Lecture notes: reshaping a minibinder against a Streptomyces immunity protein

The target is immunity protein 50 of a polymorphic toxin system from Streptomyces, and the sequence used here may be one domain of it. Immunity proteins protect a bacterium from its own toxins. The binder covers a mixed surface. Two exposed target strands offer their edges and side chains, loops beside them present tryptophans and prolines, and a helix lies at one margin. Charged groups of both signs are scattered among the greasy ones.

Target sequence: MSGPVTIPGTDRSLGQRGITTMTWNDFVVNADFTAYYDEIPDLAGVRLRSVHLDGWDPTVTLRLDLPRYPDRWEGAPGDTVQCQIQFMMVREFLMEGWRPPVTADVLLRALPEHRLAVEVAAPGLVVSFTANASVMAGKISVFTQDADGGDGGARSFARALENRLYPTLPPVHVNSFYERV

Starting binder, a 65-residue minibinder: MKQVYKVIRRKEGDKMKVFLYDKDGELLEEVVYDKKDKAEITFYDSNGALIALIKINGEIIKEIR

A model of the two together, with the target as the first chain:
């Protein structure tokens, strides 16, 4: 029926049912969220806690609550899972309308030459930039929100070392090898 | 009341510049650094009074509330 498929790697013989949808997890190089989810949720309706800009080959780190609790979690339970998603070699950073609290959609679109177009969108907010297509994820943790929705309380981290070092979320400016922010 | 509304980053020669504007287009802050600097600019959720934090080489340069 329709003309040639323009999406690389899509099998036309399987059409609509055979189209593989890339997820944001497909770009993450230092973690695999299938460890926590049978089906990895889109970054839709995420509570965006901070935007962090760093450095000369600049990074952008988004600290956000994922939109759905994990199917599997080995640490102490809670009601919320959070991570920090770091983009590298960022270009053309623009943010308009930062007005917390922010619930946003985070959209990643592959570009040629191992790049991503990244957009964070919420009513009255746009954050946009391009970045390297290798994405880092860190400080994956579970906690129970405070009565006002805050994220400063005790938590369990996916990584054992983090559980020994951080009884609560470390400040955003605390850097570690895998948890820069 | 002055709130950060728009943020852009621009490389100008051997310097990097981050510009923070309010809704009316007034420049609130210009952050300038070079490749030797460890510059960090963070924008926060409303759970605290702090809206933005600017650090250069480990030192807090500005807090915007």
């Amino acid at each position: 029926m329709s003309g040639p498929v323009t999406i690389p790697g899509t099998d036309r013989s399987l059409g609509q049912r055979g189209i593989t949808t890339m997820t944001w997890n497909d770009f993450v190089v230092n973690a695999d969220f299938t460890a926590y989810y049978d089906e990895i949720p889109d970054l839709a309706g995420v509570r965006l806690r901070s935007v962090h800009l760093d450095g000369w080959d600049p990074t952008v780190t988004l600290r956000l609550d994922l939109p759905r609790y994990p199917d599997r979690w080995e640490g102490a339970p809670g009601d919320t899972v959070q991570c920090q998603i770091q983009f590298m070699m960022v270009r053309e950073f623009l943010m308009e309308g930062w007005r917390p609290p922010v619930t946003a959609d985070v959209l990643l679109r592959a570009l040629p030459e191992h790049r991503l177009a990244v957009e964070v969108a919420a009513p009255g907010l746009v954050v946009s930039f391009t970045a390297n297509a290798s994405v880092m994820a860190g400080k994956i943790s579970v906690f129970t929100q405070d009565a006002d929705g805050g994220d400063g309380g005790a938590r369990s981290f996916a990584r054992a070392l983090e559980n020994r070092l951080y009884p609560t979320l470390p400040p955003v400016h605390v850097n570690s090898f895998y948890e820069r922010v | 009341m002055k709130q950060v509304y728009k943020v852009i980053r621009r490389k100008e020669g051997d310097k990097m510049k981050v510009f923070l504007y309010d809704k009316d287009g007034e420049l609130l802050e210009e952050v300038v650094y070079d490749k030797k600097d460890k510059a960090e600019i963070t924008f926060y959720d409303s759970n605290g009074a702090l809206i933005a934090l600017i650090k250069i080489n480990g030192e807090i340069i500005k807090e915007i509330r």

The structures and the effects on binding are all computed, plausible estimates from a prediction model and not measurements.

In the starting model, the binder's first strand runs along target residues F93 to G97, and its fourth strand pairs with target residues R49 to G55. Binder F43 sits centrally, against target L53, M95 and W98. Binder K11, M16 and K35 gather around target W56. Each design below is compared with the parent sequence, the best design so far.

1. The first design carries Y33F + I41V, one mutation in a binder loop and one in its fourth strand. It underperforms the parent in silico. In the parent, the Y33 side chain hydrogen-bonds to the backbone of target G55 and rests against that residue. F33 keeps the contact but has no hydroxyl, so the hydrogen bond goes. V41 still pairs through its backbone with target L53. The lost polar contact may explain the result, but the two mutations are not separated. The parent stays.

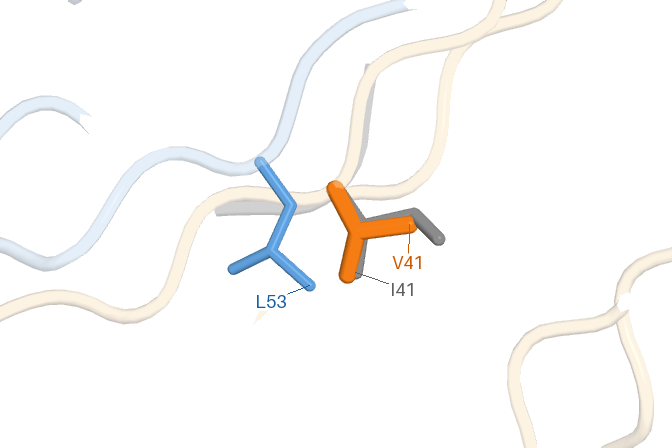
Close-up of I41V near target L53, with the old side chain in gray, the new one in orange and the target in blue. These views use one predicted model apiece and draw its polar contacts as dashes; only those that persist from model to model count as bonds in the text.

2. The next design combines M16F + K35E, on the second strand and in a loop. Predicted affinity falls sharply. Both parent side chains lie against target W56, one greasy and one positively charged. The model finds no reliable placement for the new design, so its contacts cannot be read. K35E reverses a charge beside an aromatic ring, which may hurt, but M16F could also contribute. The parent is kept.

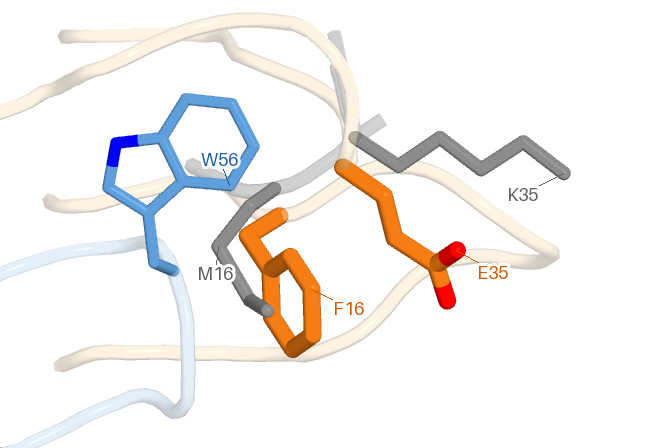
Close-up of M16F and K35E near target W56.

3. Here a single mutation, R9E, reverses a charge on the first strand. Predicted binding is about unchanged. R9 lies against target P58, and its side chain hydrogen-bonds to the backbone of target V90. E9 loses both contacts but pairs backbone to backbone with target F93. Elsewhere, the salt bridge between binder K6 and target E96 disappears. The new strand pairing may offset the losses. The parent remains in place.

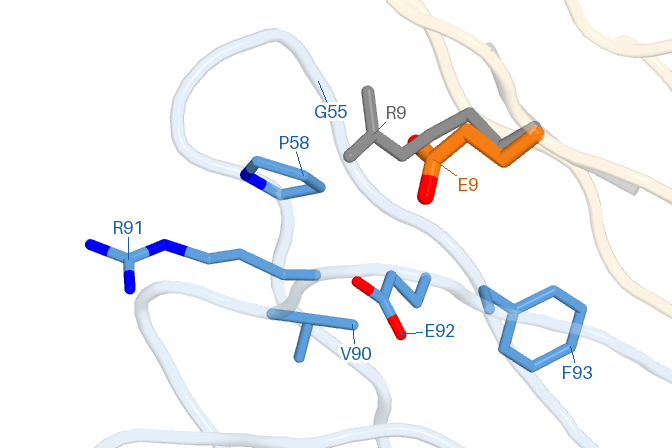
Close-up of R9E with target residues G55, P58, V90, R91, E92 and F93.

4. R9E returns, now joined by F43L on the fourth strand. This pair is predicted to weaken binding greatly. F43 fills the space against target L53, M95 and W98 while its backbone pairs with target V51. With the double mutation, the model no longer places the binder reliably. Since R9E alone changes little, suspicion falls on F43L, by itself or in combination. Leucine is smaller and lacks the aromatic ring, a likely handicap here. The parent carries on.

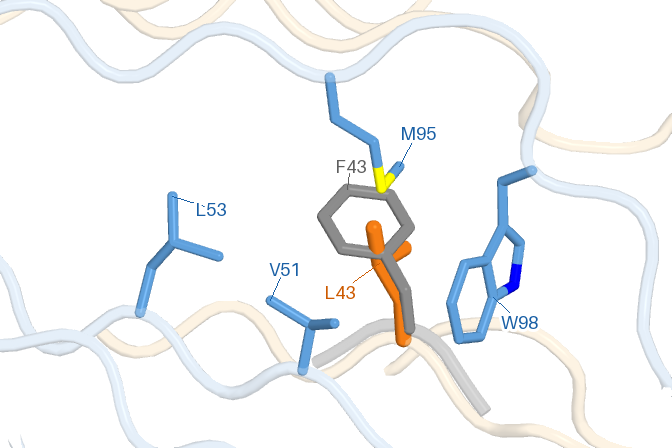
Close-up of F43L with target residues V51, L53, M95 and W98.

5. K35I replaces a charged loop residue with a greasy one. In silico, the design falls far short of the parent. K35 lies along target W56, while the isoleucine version has no dependable predicted placement. Isoleucine might seem a natural partner for tryptophan, but it lacks lysine's positive charge, which may be what suits this aromatic surface. The parent is unchanged.

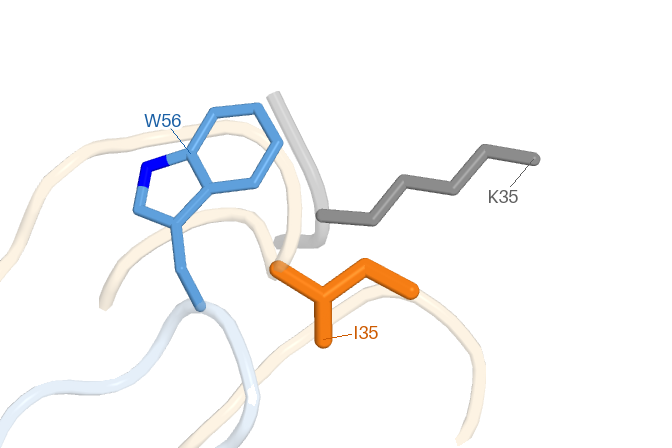
Close-up of K35I near target W56.

6. Two neighbors on the fourth strand change together: E40I + T42F. Predicted affinity drops by a large margin. In the parent, both side chains hydrogen-bond to target H52, and T42 also touches target V172. Both replacements are greasy and cannot make those side-chain hydrogen bonds, which may be the problem. The binder's placement becomes unreliable, and the two effects cannot be told apart. The parent stays in use.

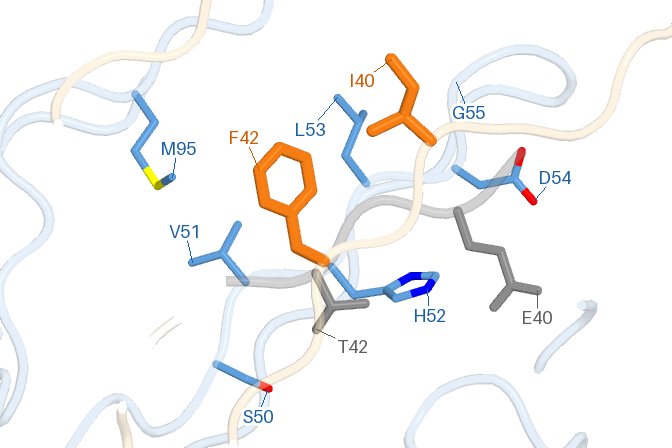
Close-up of E40I and T42F with target residues S50, V51, H52, L53, D54, G55 and M95.

7. K6M removes a positive charge from the first strand. It is predicted to weaken binding severely. K6 lies against target L94 and E96 and forms a salt bridge with E96. Methionine keeps a long side chain but cannot form that bridge, and the model loses confidence in the placement. The missing charge is a reasonable suspect, though not a full account: the R9E design also lacks this salt bridge and holds about level. The parent holds its place.

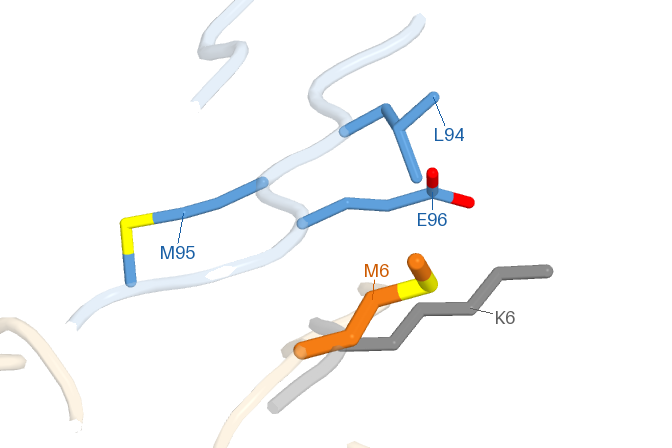
K6M laid onto the earlier design's pose, with target residues L94, M95 and E96.

8. K55T shortens a side chain on the fifth strand and removes its charge. The predicted effect is negligible. K55 only grazes target H173 in this parent, and T55 has no steady contact with the target. Meanwhile, binder R9 gains backbone pairing and side-chain contact with target F93. Little was at stake at position 55, which fits the flat result. The parent does not change.

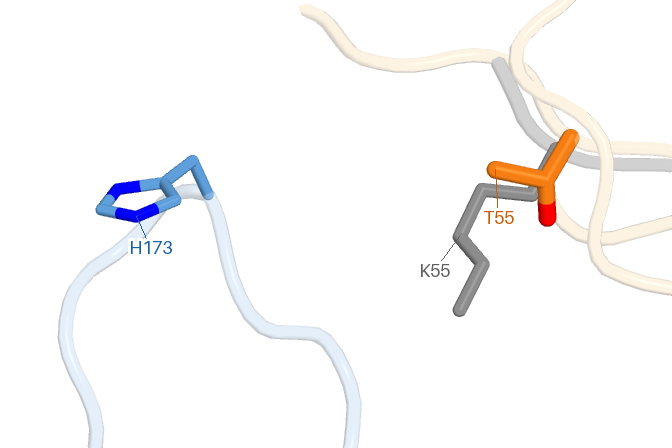
Close-up of K55T near target H173.

9. V4N + R9Y alters the start of the binder and its first strand. The design underperforms the parent in silico. N4 makes only glancing contact with target G97, W98 and R99. Y9 gains contact with target L53 and F93, keeps P58 and pairs through its backbone with F93, but R9's hydrogen bond to the V90 backbone is lost. Binder Y5 also leaves target G97, and Y44 leaves V172. These mixed changes do not clearly explain the fall, and neither mutation can be singled out. The parent is retained.

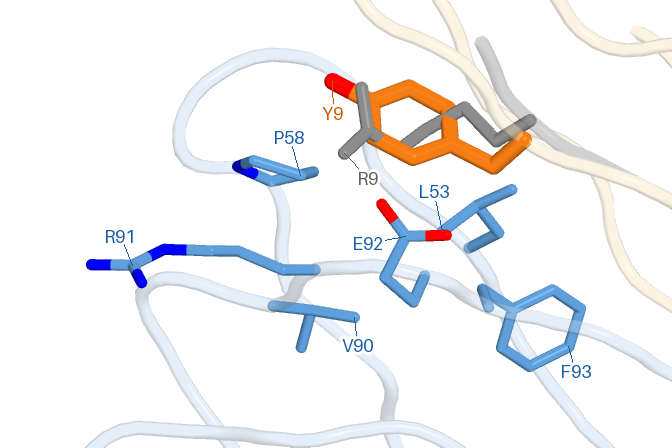
Close-up of R9Y with target residues L53, P58, V90, R91, E92 and F93.

10. D45E lengthens an acidic side chain on the fourth strand without changing its charge. Predicted affinity rises by a large margin. D45 forms a salt bridge with target R47. E45 keeps it and adds another with target R49, while the backbone pairing with R49 and the contact with P100 persist. The longer acid's second salt bridge is a plausible source of the gain, despite the nearby like charge of target D151. This design becomes the new parent, with R9 now paired to F93 and K55 bonded to the backbone of H173.

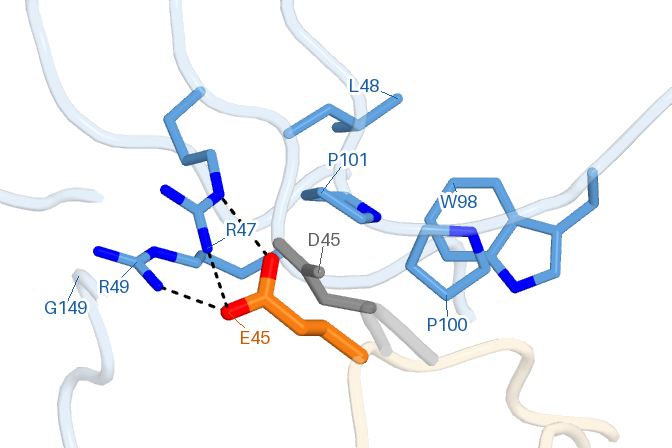
Close-up of D45E with target residues R47, L48, R49, W98, P100, P101 and G149.

11. K55D swaps a positive charge for a negative one on the fifth strand. Against the new parent, binding is predicted to weaken drastically. K55 now hydrogen-bonds to the backbone of target H173 and lies against N175, whereas D55 has no steady contact. Contacts from binder Y33, I41 and I51 to target G55, L53 and W98 also vanish, while I8 gains one with L94. Aspartate is shorter and oppositely charged, so it probably cannot replace lysine's reach. The D45E parent stays.

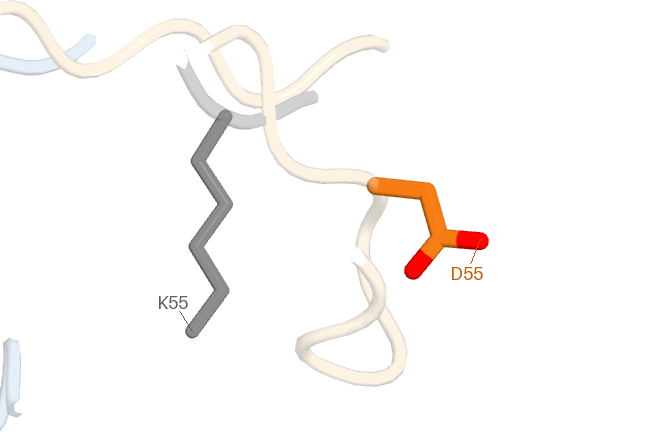
K55D with the old binder laid onto the new pose; no target residue is close enough to be drawn.

12. K11E reverses a charge on the first strand. The design does far worse than its parent in silico. K11 lies against target W56, and E11 loses that contact. Binder M16 also leaves W56 and P58, and R9 loses its hydrogen bond to the T59 backbone. K38 moves in, touching W56 and bridging to target D54, but this does not rescue the prediction. A negative charge may simply be a poor neighbor for W56. The parent is kept.

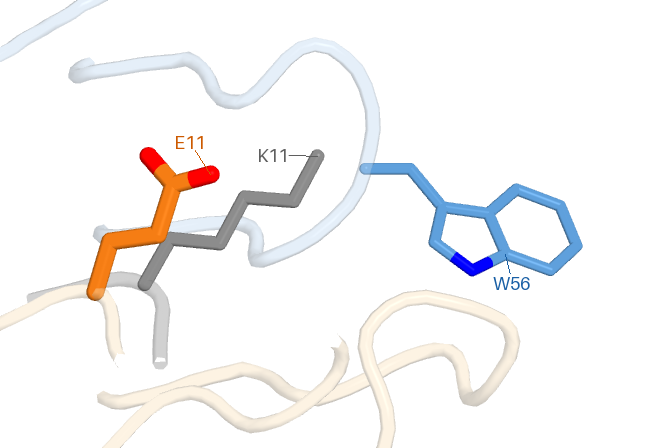
Close-up of K11E near target W56.

13. M16N puts a polar side chain where a greasy one was, on the second strand. Predicted affinity falls steeply. M16 rests against target W56 and P58, while N16 has no steady contact. Binder K11 also leaves W56, and Y33 loses its hydrogen bond to the G55 backbone, although K6 regains its salt bridge with E96. Asparagine is smaller and more polar, likely a poor match for this greasy patch. The parent continues.

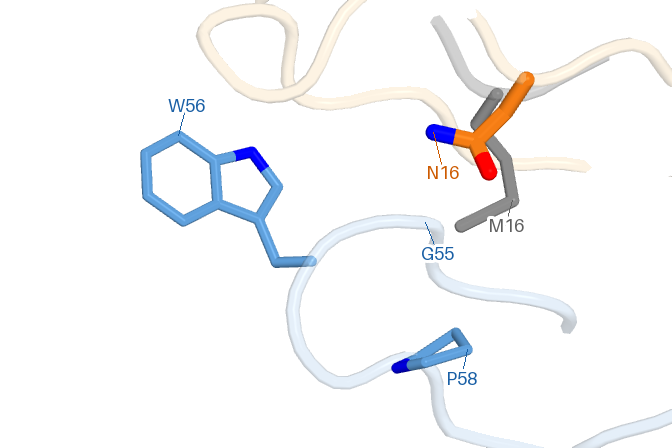
Close-up of M16N with target residues G55, W56 and P58.

14. K35I is tried again, now beside E45. It is predicted to weaken binding strongly in this setting too. This time the placement can be read: I35 has no steady contact with target W56. Binder T42 also leaves V172, and K55 leaves N175. The repeat supports the idea that lysine's charge matters beside this tryptophan. The parent is not replaced.

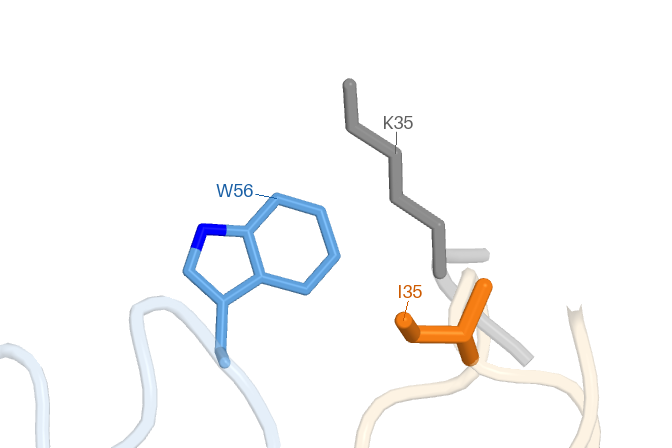
Close-up of K35I near target W56 in the later parent.

15. R9Q + E45R changes the first and fourth strands together. The design outperforms its parent in silico by a clear margin. Q9 gives up target L53 and P58 but keeps its backbone pairing with F93, lies against that residue and hydrogen-bonds to the V90 backbone. R45 loses the salt bridges to R47 and R49 and the backbone pairing with R49. In return, its side chain hydrogen-bonds to the P100 backbone, and the like charge near D151 is gone. Binder K38 also bridges to target D54. Relief from that acidic neighbor may help, but the contributions of the two mutations cannot be separated. This design becomes the parent.

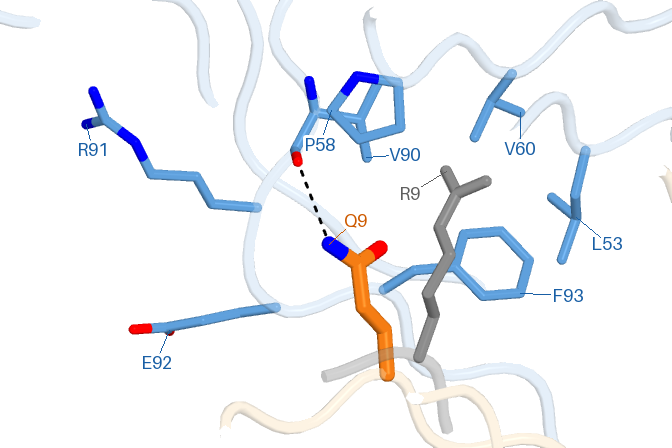
Close-up of R9Q with target residues L53, P58, V60, V90, R91, E92 and F93.

This last design is the best overall, and its predicted affinity is far above the starting binder's. It differs from the start at two positions, R9Q and D45R.

Final binder: MKQVYKVIQRKEGDKMKVFLYDKDGELLEEVVYDKKDKAEITFYRSNGALIALIKINGEIIKEIR

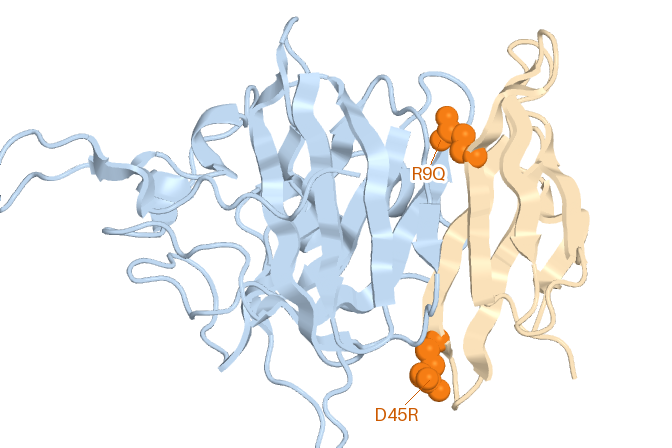
The whole final complex, with the target in pale blue, the binder in pale orange and the side chains that differ from the start as orange spheres.

What does this target want from a binder? The predictions favor a positively charged residue at binder position 35, beside target W56: isoleucine fails there in two parents, and glutamate fails alongside M16F. Lysine at 11 and a greasy methionine at 16 are also favored near W56, although neither is among the main contacts of the final model. Lysine at 6 is favored near E96, even though its salt bridge comes and goes.

At the center, an aromatic residue at 43 seems to suit L53, M95 and W98, with the caution that F43L was tried only with R9E. Polar residues at 40 and 42 appear to suit the area around H52, but they were changed only as a pair. Tyrosine at 33 looks preferable to phenylalanine, again with a second mutation present.

Position 9 is more forgiving: glutamate is neutral alone, and glutamine appears in the best design. Position 45 rewards reach. A longer acid gains over a shorter one, and arginine also works when paired with Q9. Position 55 tolerates threonine in the first parent, but aspartate is predicted to be costly in the second.

The predictions therefore advise against negative charge beside W56, greasy replacements for the lysines at 6 and 35, and a polar replacement for M16.